Designing a minibinder against the replicative DNA helicase of Amphritea atlantica

Target sequence: MTMKPPLYDEIHQLALDIVNASAAEDQRSIWSAYHDLELLCKSAEVNGQSHPFHWKTLADFTTAASAALNIYKKALNSAEQYDLVKYVASIKIAMAELYAEAGDSEKGVMIAKEANEAAKLTSDLELKREISEFLLQHS

Starting binder sequence: MAREEISRLLRALARLARADRRAGWMQFRARRFARDLLEYADPEDVEEIERALRKILRRFERARRR

Backbone model:
């Protein structure tokens, strides 16, 4: 059984707040929940509670590609430090999609291949399928 | 099961996002957070996640019809 990362309940609620506000087209509530999530991630880092779940979740909701990539890099550093291969794979495929959307398909494919290697160490079939589909589409 | 339904909803969202990127990047990438949350979720959390994803899917489908 996988242990919950620190602050899971708080991040879970903030993520749902963003999604529910997005469904209601409530931009102010989206921004407010996103800002709270960012503050939570920063506070966790200062308090020594950081986990790749924290920064990855913030990056997943970050709309500006360059900002999202920077945040994914923070999450990736943490995932590699703790040897959390599922997070390494899932962060790298998200980054690959951003590079491809920005027109840098060569870098996207390079990082997606790295995600594929990490995913081989997991039992997450949906993640593996996502990476394979990306590689077929862009290679 | 709610987890199987969530997987179906996430695939539907991914297909819609590829068909109409104007519906927003947040909806497209939001599918990734659901998998992370499900790793640790209680049964009540799973139901909340499913409800939220259904709302997003409905909004996305409405936006396409405009």
């Amino acid at each position: 059984m996988t242990m919950k990362p620190p602050l899971y309940d708080e991040i879970h609620q903030l993520a749902l707040d963003i999604v529910n506000a997005s469904a209601a087209e409530d931009q102010r509530s989206i921004w407010s929940a996103y800002h709270d999530l960012e503050l939570l991630c920063k506070s966790a880092e200062v308090n020594g509670q950081s986990h790749p779940f924290h920064w990855k979740t913030l990056a997943d909701f970050t709309t500006a590609a360059s900002a999202a990539l920077n945040i994914y890099k923070k999450a990736l550093n943490s995932a590699e430090q703790y040897d959390l291969v599922k997070y390494v794979a899932s962060i790298k495929i998200a980054m690959a999609e951003l590079y491809a959307e920005a027109g840098d398909s060569e870098k996207g494919v390079m990082i997606a291949k790295e995600a594929n290697e990490a995913a081989k160490l997991t039992s997450d079939l949906e993640l593996k399928r996502e990476i394979s589909e990306f590689l077929l589409q862009h290679s | 099961m709610a987890r199987e339904e969530i997987s179906r909803l996430l695939r539907a969202l991914a297909r819609l996002a590829r068909a109409d990127r104007r519906a927003g990047w947040m909806q497209f990438r939001a599918r990734r957070f659901a998998r992370d949350l499900l790793e640790y979720a209680d049964p009540e959390d799973v139901e909340e996640i499913e409800r939220a994803l259904r709302k997003i899917l409905r909004r996305f489908e409405r936006a396409r019809r405009r």

All structures and effects described here come from computation, and none from experiment.

1. Q: With the starting binder as the template, what comes of changing glutamine 27 to glutamate? A: The replacement is computed to be favorable, and this variant becomes the template. Gln27, in helix 2, only grazes target Ser22, and Glu27 has no lasting partner, so its own contacts do not explain the gain. The effect may be indirect: binder Trp25, Arg29 and Arg32 now rest against target Thr63, Phe61 and Asp60, respectively, and binder Arg11 no longer sits near the like-charged target Arg129.

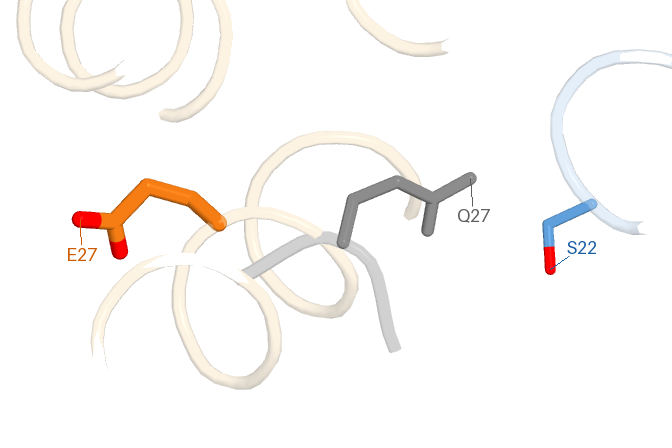
Glutamine 27 to glutamate beside target Ser22, with the old side chain gray, the new one orange and the target blue. Here and below, any dashes link polar atoms that lie close in one sampled model; the description keeps to bonds found in a majority of the models.

2. Q: How does aspartate 45 to tyrosine fare in helix 3? A: It is computed to be unfavorable. Asp45 lies against target Tyr8 and His12 and forms a salt bridge with Lys4, though close to the negative Asp9. Tyr45 keeps the packing and hydrogen-bonds to Asp9, but gives up the bridge, and binder Arg29 and Arg32 lose their new contacts. The bulky ring may fit poorly here.

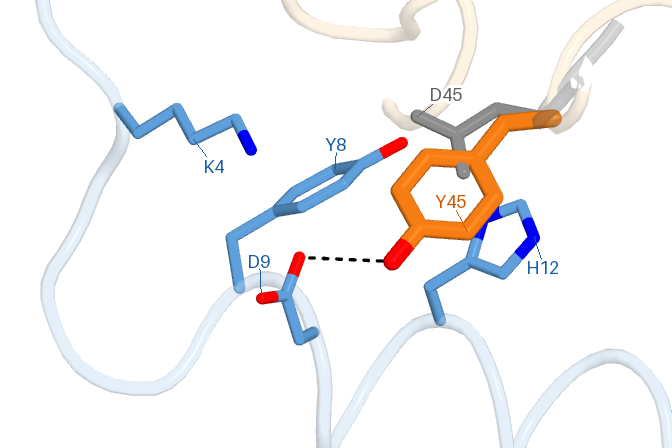
Aspartate 45 to tyrosine, with target Lys4, Tyr8, Asp9 and His12.

3. Q: What about arginine 29 to tyrosine together with alanine 41 to valine? A: The pair is computed to be strongly unfavorable. In the template, Arg29 of helix 2 leans on target Phe61, and the loop residue Ala41 just reaches target Tyr8. The variant cannot be placed reliably on the target, so its contacts are unknown, and neither replacement can be blamed alone.

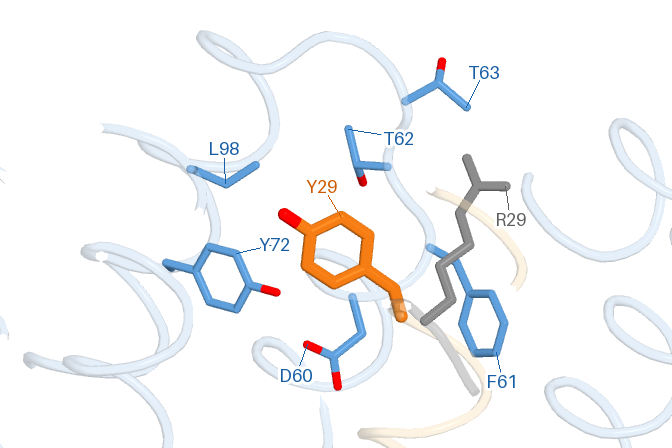
Arginine 29 to tyrosine, near target Asp60, Phe61, Thr62 and Tyr72.

4. Q: What does arginine 3 to asparagine do in helix 1? A: Its effect is computed to be unfavorable. Neither side chain holds a contact with the target. Elsewhere, binder Phe33 gains target Ala15 and binder Asp45 is no longer close to target Asp9, neither of which explains the result. Asparagine's lower tendency to form helices is one possible cause.

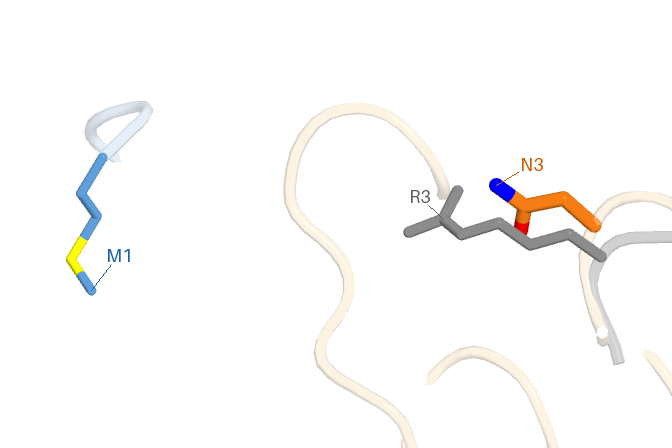
Arginine 3 to asparagine, with target Met1.

5. Q: What follows from changing alanine 52 to valine in helix 3? A: This variant is computed to be markedly unfavorable. Ala52 sits against target Val19, whereas Val52 meets Leu16 instead. Binder Ile56 loses target Ser22 and Ala23, and binder Phe33 trades target Val19 for Ala15. A branched side chain probably needs more room than this spot offers and displaces the helix.

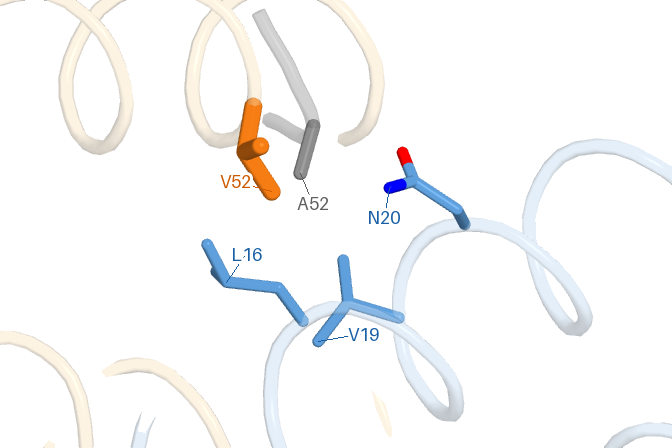
Alanine 52 to valine, with target Leu16, Val19 and Asn20.

6. Q: How do glutamate 48 to methionine and isoleucine 49 to methionine fare together? A: They are computed to be very unfavorable. Both template residues face target His12 from helix 3, Glu48 with a hydrogen bond and Ile49 through packing. No dependable arrangement of the complex emerges for the variant. Flexible, nonpolar methionines may hold the histidine less well, but their separate effects are unknown.

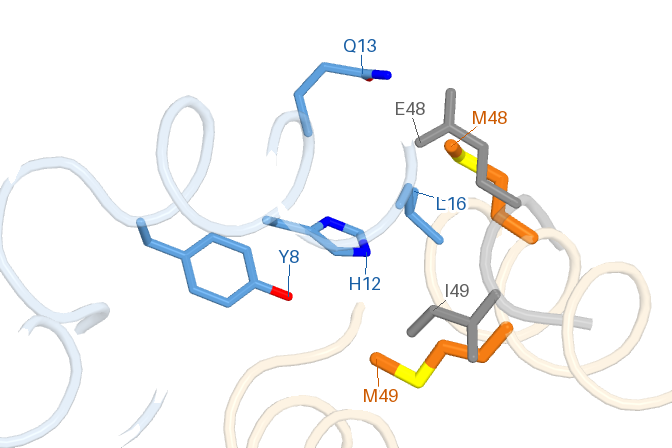
Glutamate 48 to methionine and isoleucine 49 to methionine, with target Tyr8, His12, Gln13 and Leu16.

7. Q: What is the effect of arginine 32 to lysine in helix 2? A: It is computed to be about neutral, and the template keeps Arg32. Both side chains lie along target Asp60 and Ala94 and form salt bridges with Glu97 and Glu130. One long, positive side chain apparently stands in for the other.

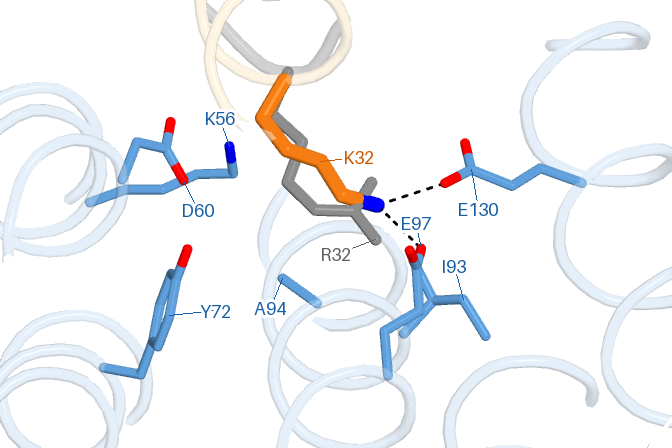
Arginine 32 to lysine, among target Asp60, Ala94, Glu97 and Glu130.

8. Q: What about alanine 41 to glycine in the loop? A: The replacement is computed to be unfavorable. Either residue only brushes target Tyr8, but distant contacts shift: binder Arg11, Met26 and Glu27 gain partners, while Arg29, Arg32 and Phe33 lose packing. Glycine's flexibility may loosen the link between helices 2 and 3, though the local contacts offer no explanation.

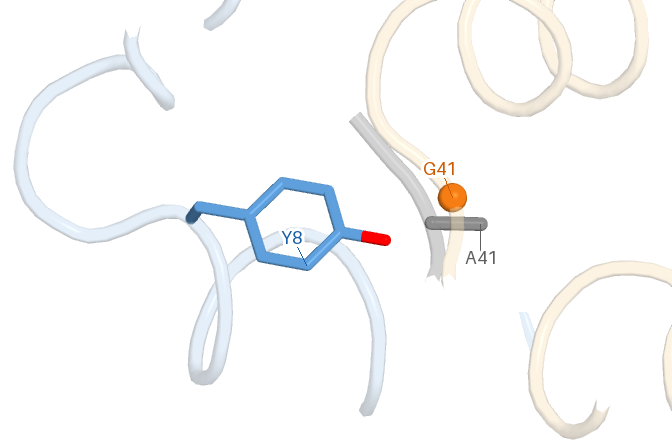
Alanine 41 to glycine, beside target Tyr8.

9. Q: What happens when arginine 29 to threonine is combined with arginine 32 to leucine? A: The combination is computed to be strongly unfavorable. Thr29 still touches target Phe61, and Leu32 still touches target Asp60 and Ala94. However, the salt bridges from position 32 to target Glu97 and Glu130 vanish, as does a hydrogen bond from binder Glu39 to target Thr2. Leucine may be a poor match because it offers its charged neighbors no polar group, but Thr29 could share the blame.

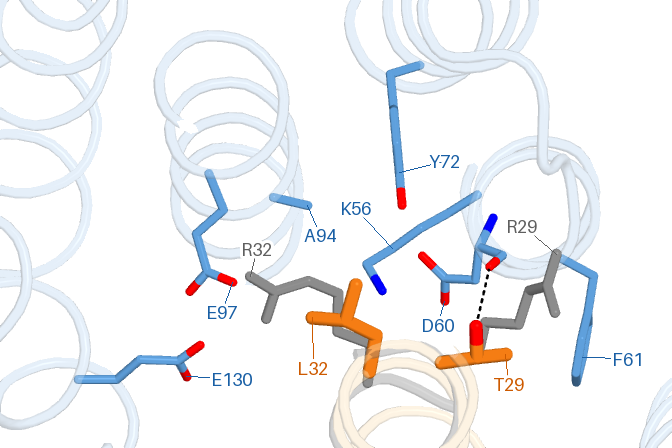
Arginine 29 to threonine and arginine 32 to leucine, with target Asp60, Phe61, Ala94, Glu97 and Glu130.

10. Q: How does aspartate 45 to glutamine fare? A: This change is computed to be favorable, and it joins Glu27 in the template. Gln45 gives up the salt bridge to target Lys4 and the packing on Tyr8, stays against His12, and replaces a like-charge encounter with Asp9 by a hydrogen bond. Tyrosine makes that bond too, so glutamine's advantage may lie in doing so with a slimmer, more adaptable side chain.

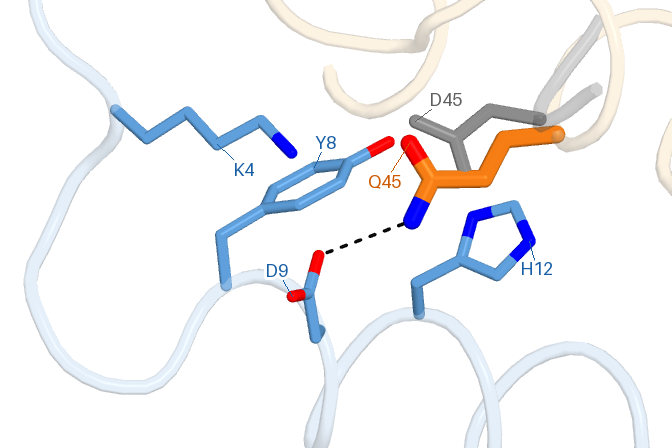
Aspartate 45 to glutamine, with target Lys4, Tyr8, Asp9 and His12.

11. Q: What does tryptophan 25 to arginine do in helix 2? A: It is computed to make little difference and is not kept. Trp25 rests on target Thr63, while Arg25 makes only glancing contact with target Glu101. Binder Phe28 picks up target Ala94, which may compensate, or the tryptophan contact may simply be worth little.

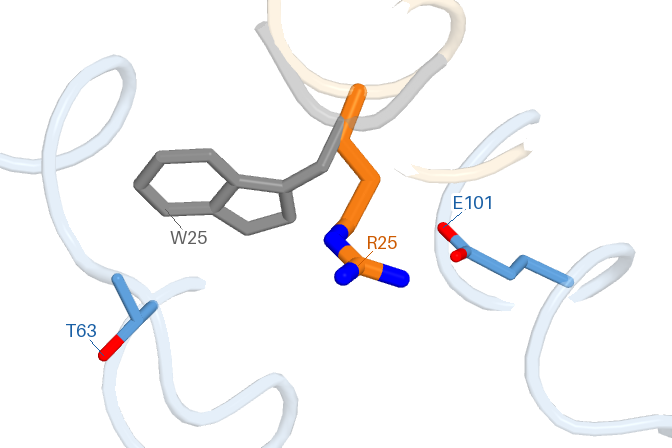
Tryptophan 25 to arginine, with target Thr63 and Glu101.

12. Q: What comes of glycine 24 to serine, also in helix 2? A: The outcome is computed to be essentially unchanged, so Gly24 stays. Neither residue engages the target in a sustained way, and there seems to be room for a small polar side chain.

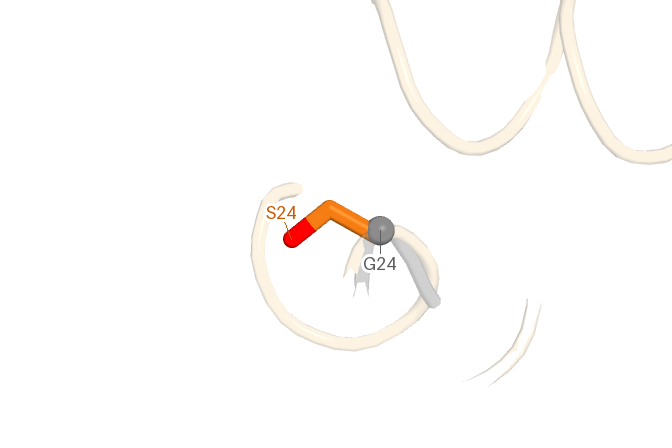
Glycine 24 to serine, with no target residue near enough to be drawn.

13. Q: What about phenylalanine 33 to isoleucine in helix 2? A: This variant is computed to be roughly level with the template, which retains Phe33. The aromatic ring spans target Val19 and Phe61, whereas Ile33 keeps Phe61 and touches Asp60 in place of Val19. Hydrophobic contact with Phe61 may matter more than having a ring.

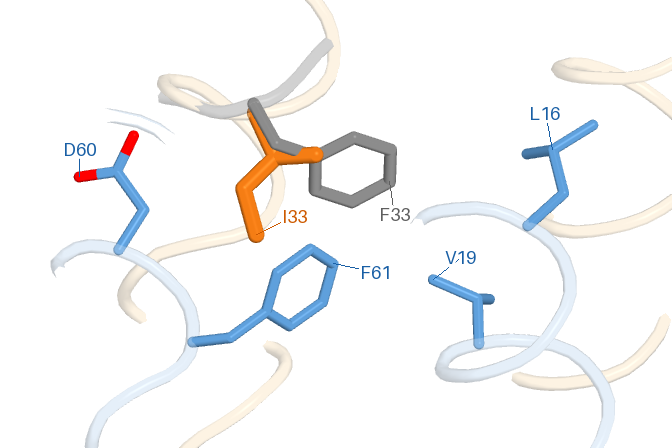
Phenylalanine 33 to isoleucine, with target Leu16, Val19, Asp60 and Phe61.

14. Q: What happens when arginine 32 to serine is combined with arginine 59 to histidine? A: Together they are computed to be favorable, and both enter the template. Position 32 gives up packing on target Ile93 and Ala94 and salt bridges with Glu97 and Glu130. Ser32 instead hydrogen-bonds to target Lys56 and Asp60, and its backbone also bonds to Lys56. In helix 3, His59 keeps the arginine's packing on target Ala23 and Glu25, while its hydrogen bond moves from the backbone of Ser22 to that of Ala23. Neither replacement can be credited alone, but the bridges from position 32 appear dispensable, perhaps because serine, unlike leucine, finds other polar partners.

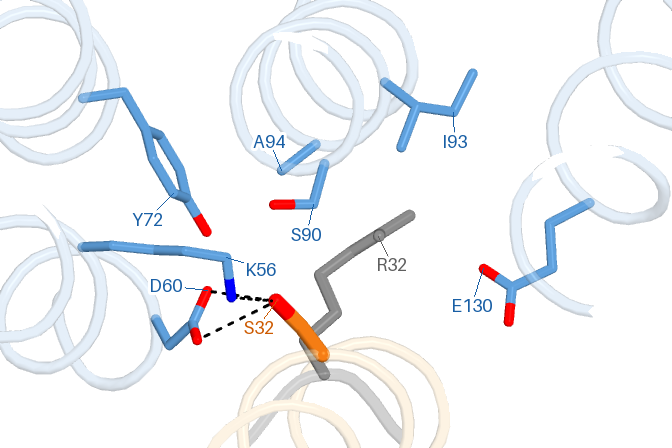
Arginine 32 to serine, among target Lys56, Asp60, Ile93, Ala94 and Glu130.

15. Q: What is the effect of leucine 37 to alanine in helix 2? A: Shortening this side chain is computed to be unfavorable. Leu37 nestles among target Tyr8, His12 and Phe53. Ala37 preserves the packing on Tyr8 and the hydrogen bond from its own backbone to that residue, but no longer reaches His12 or Phe53, probably leaving this ring-lined pocket underfilled.

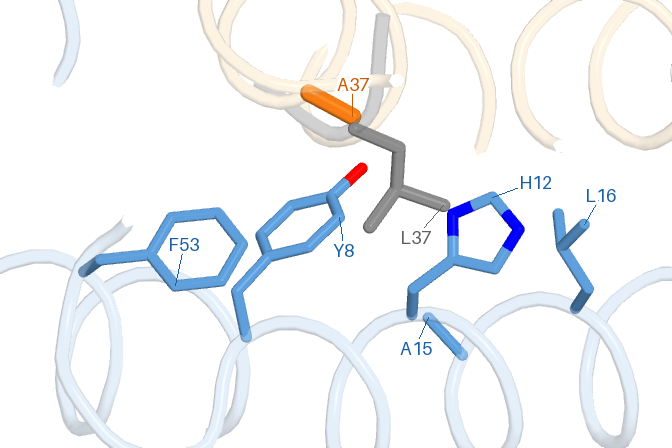
Leucine 37 to alanine, with target Tyr8, His12 and Phe53.

16. Q: How does aspartate 36 to tyrosine fare in helix 2? A: It is computed to be highly unfavorable. Asp36 lies against target Phe53 and Lys56 and forms a salt bridge with the lysine, despite the nearby Asp60. Tyr36 keeps the packing, extends to target Lys86, Tyr87 and Ser90, and hydrogen-bonds to Ser90 and the Lys86 backbone. These additions apparently cannot make up for the lost charge pairing or the added bulk.

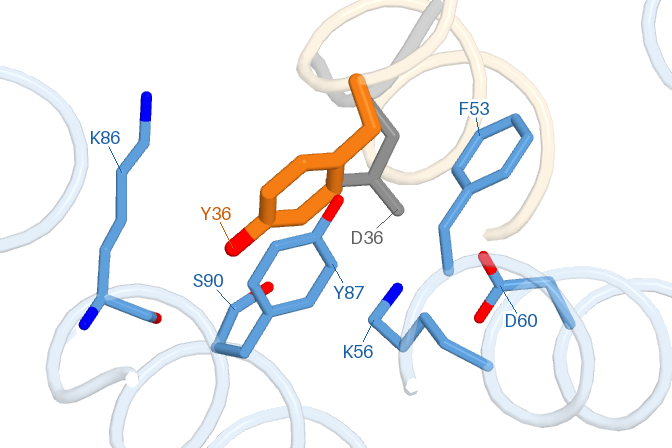
Aspartate 36 to tyrosine, with target Phe53, Lys56, Lys86, Tyr87 and Ser90.

17. Q: What follows from phenylalanine 28 to asparagine in helix 2? A: The replacement is computed to be near neutral and is not carried forward. Packing on target Ala94 and Glu97 gives way to a hydrogen bond with Glu101. Binder Met26 and Arg29 gain contacts, while binder Leu37 loses its packing on target Tyr8, so the changes may roughly cancel.

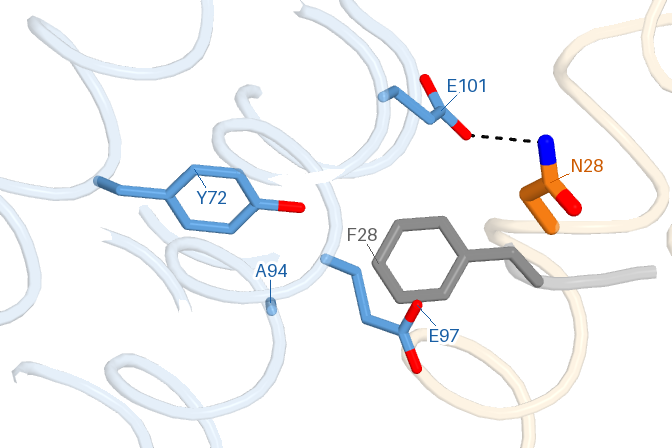
Phenylalanine 28 to asparagine, with target Ala94, Glu97 and Glu101.

18. Q: What does leucine 37 to isoleucine do? A: This variant is computed to be unfavorable, and Leu37 stays. Ile37 keeps its backbone hydrogen bond to target Tyr8 and still meets Tyr8 and His12, but like alanine it misses Phe53. Since leucine and isoleucine are the same size, shape seems to decide, with leucine branching farther from the backbone.

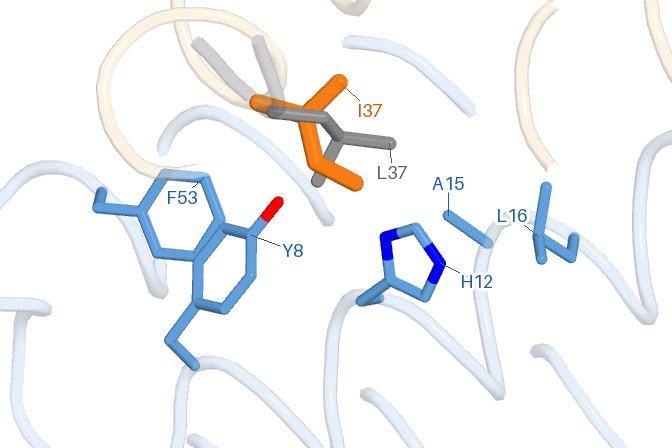
Leucine 37 to isoleucine, with target Tyr8, His12 and Phe53.

The best design overall is variant 14, which carries glutamine 27 to glutamate, arginine 32 to serine, aspartate 45 to glutamine and arginine 59 to histidine. It is computed to be far more favorable than the starting binder, and its interface is predicted with confidence.

Final binder sequence: MAREEISRLLRALARLARADRRAGWMEFRARSFARDLLEYADPEQVEEIERALRKILRHFERARRR

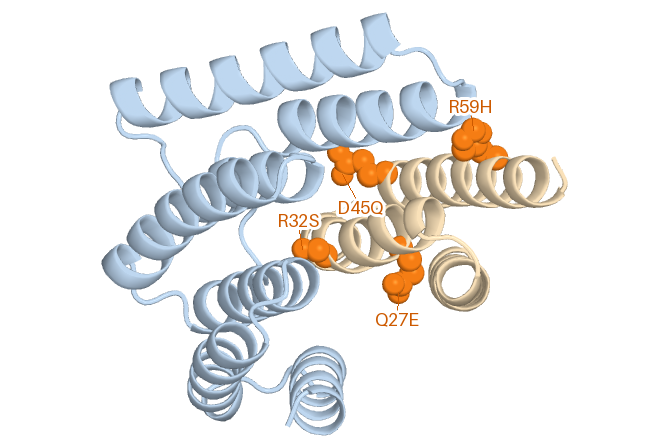
The whole final complex, with the target pale blue, the binder pale orange and the side chains that differ from the start as orange spheres.

The predictions favor a binder that meets this target with helices 2 and 3. In helix 2, they prefer leucine at 37 to reach target Tyr8, His12 and Phe53, and aspartate at 36 to pair with target Lys56. Position 33 accepts either hydrophobic residue tried against target Phe61. Position 32 appears to need a polar side chain: arginine or lysine for target Glu97 and Glu130, or serine for target Lys56 and Asp60, the preferred option when accompanied by binder His59. Glutamate is favored at 27 without a steady contact, while positions 24, 25 and 28 tolerate the replacements tried. Binder Tyr40 covers the target's N-terminal stretch, and binder Arg31, Arg35 and Glu39 supply salt bridges, though no variant tests these residues.

In helix 3, the predictions favor a slim, neutral hydrogen-bonding residue at 45 opposite target Asp9, the Glu48 and Ile49 pair at target His12, and a small alanine at 52 against target Val19, with binder Ile56 packed alongside. They disfavor tyrosine at 36 or 45, valine at 52, a shorter or differently branched residue at 37, glycine at 41 and asparagine at 3. Keeping binder Arg29 is prudent, since both variants lacking it fare much worse, although each carries a second replacement. Across this interface, matching shape and polarity appears to count for more than adding contacts.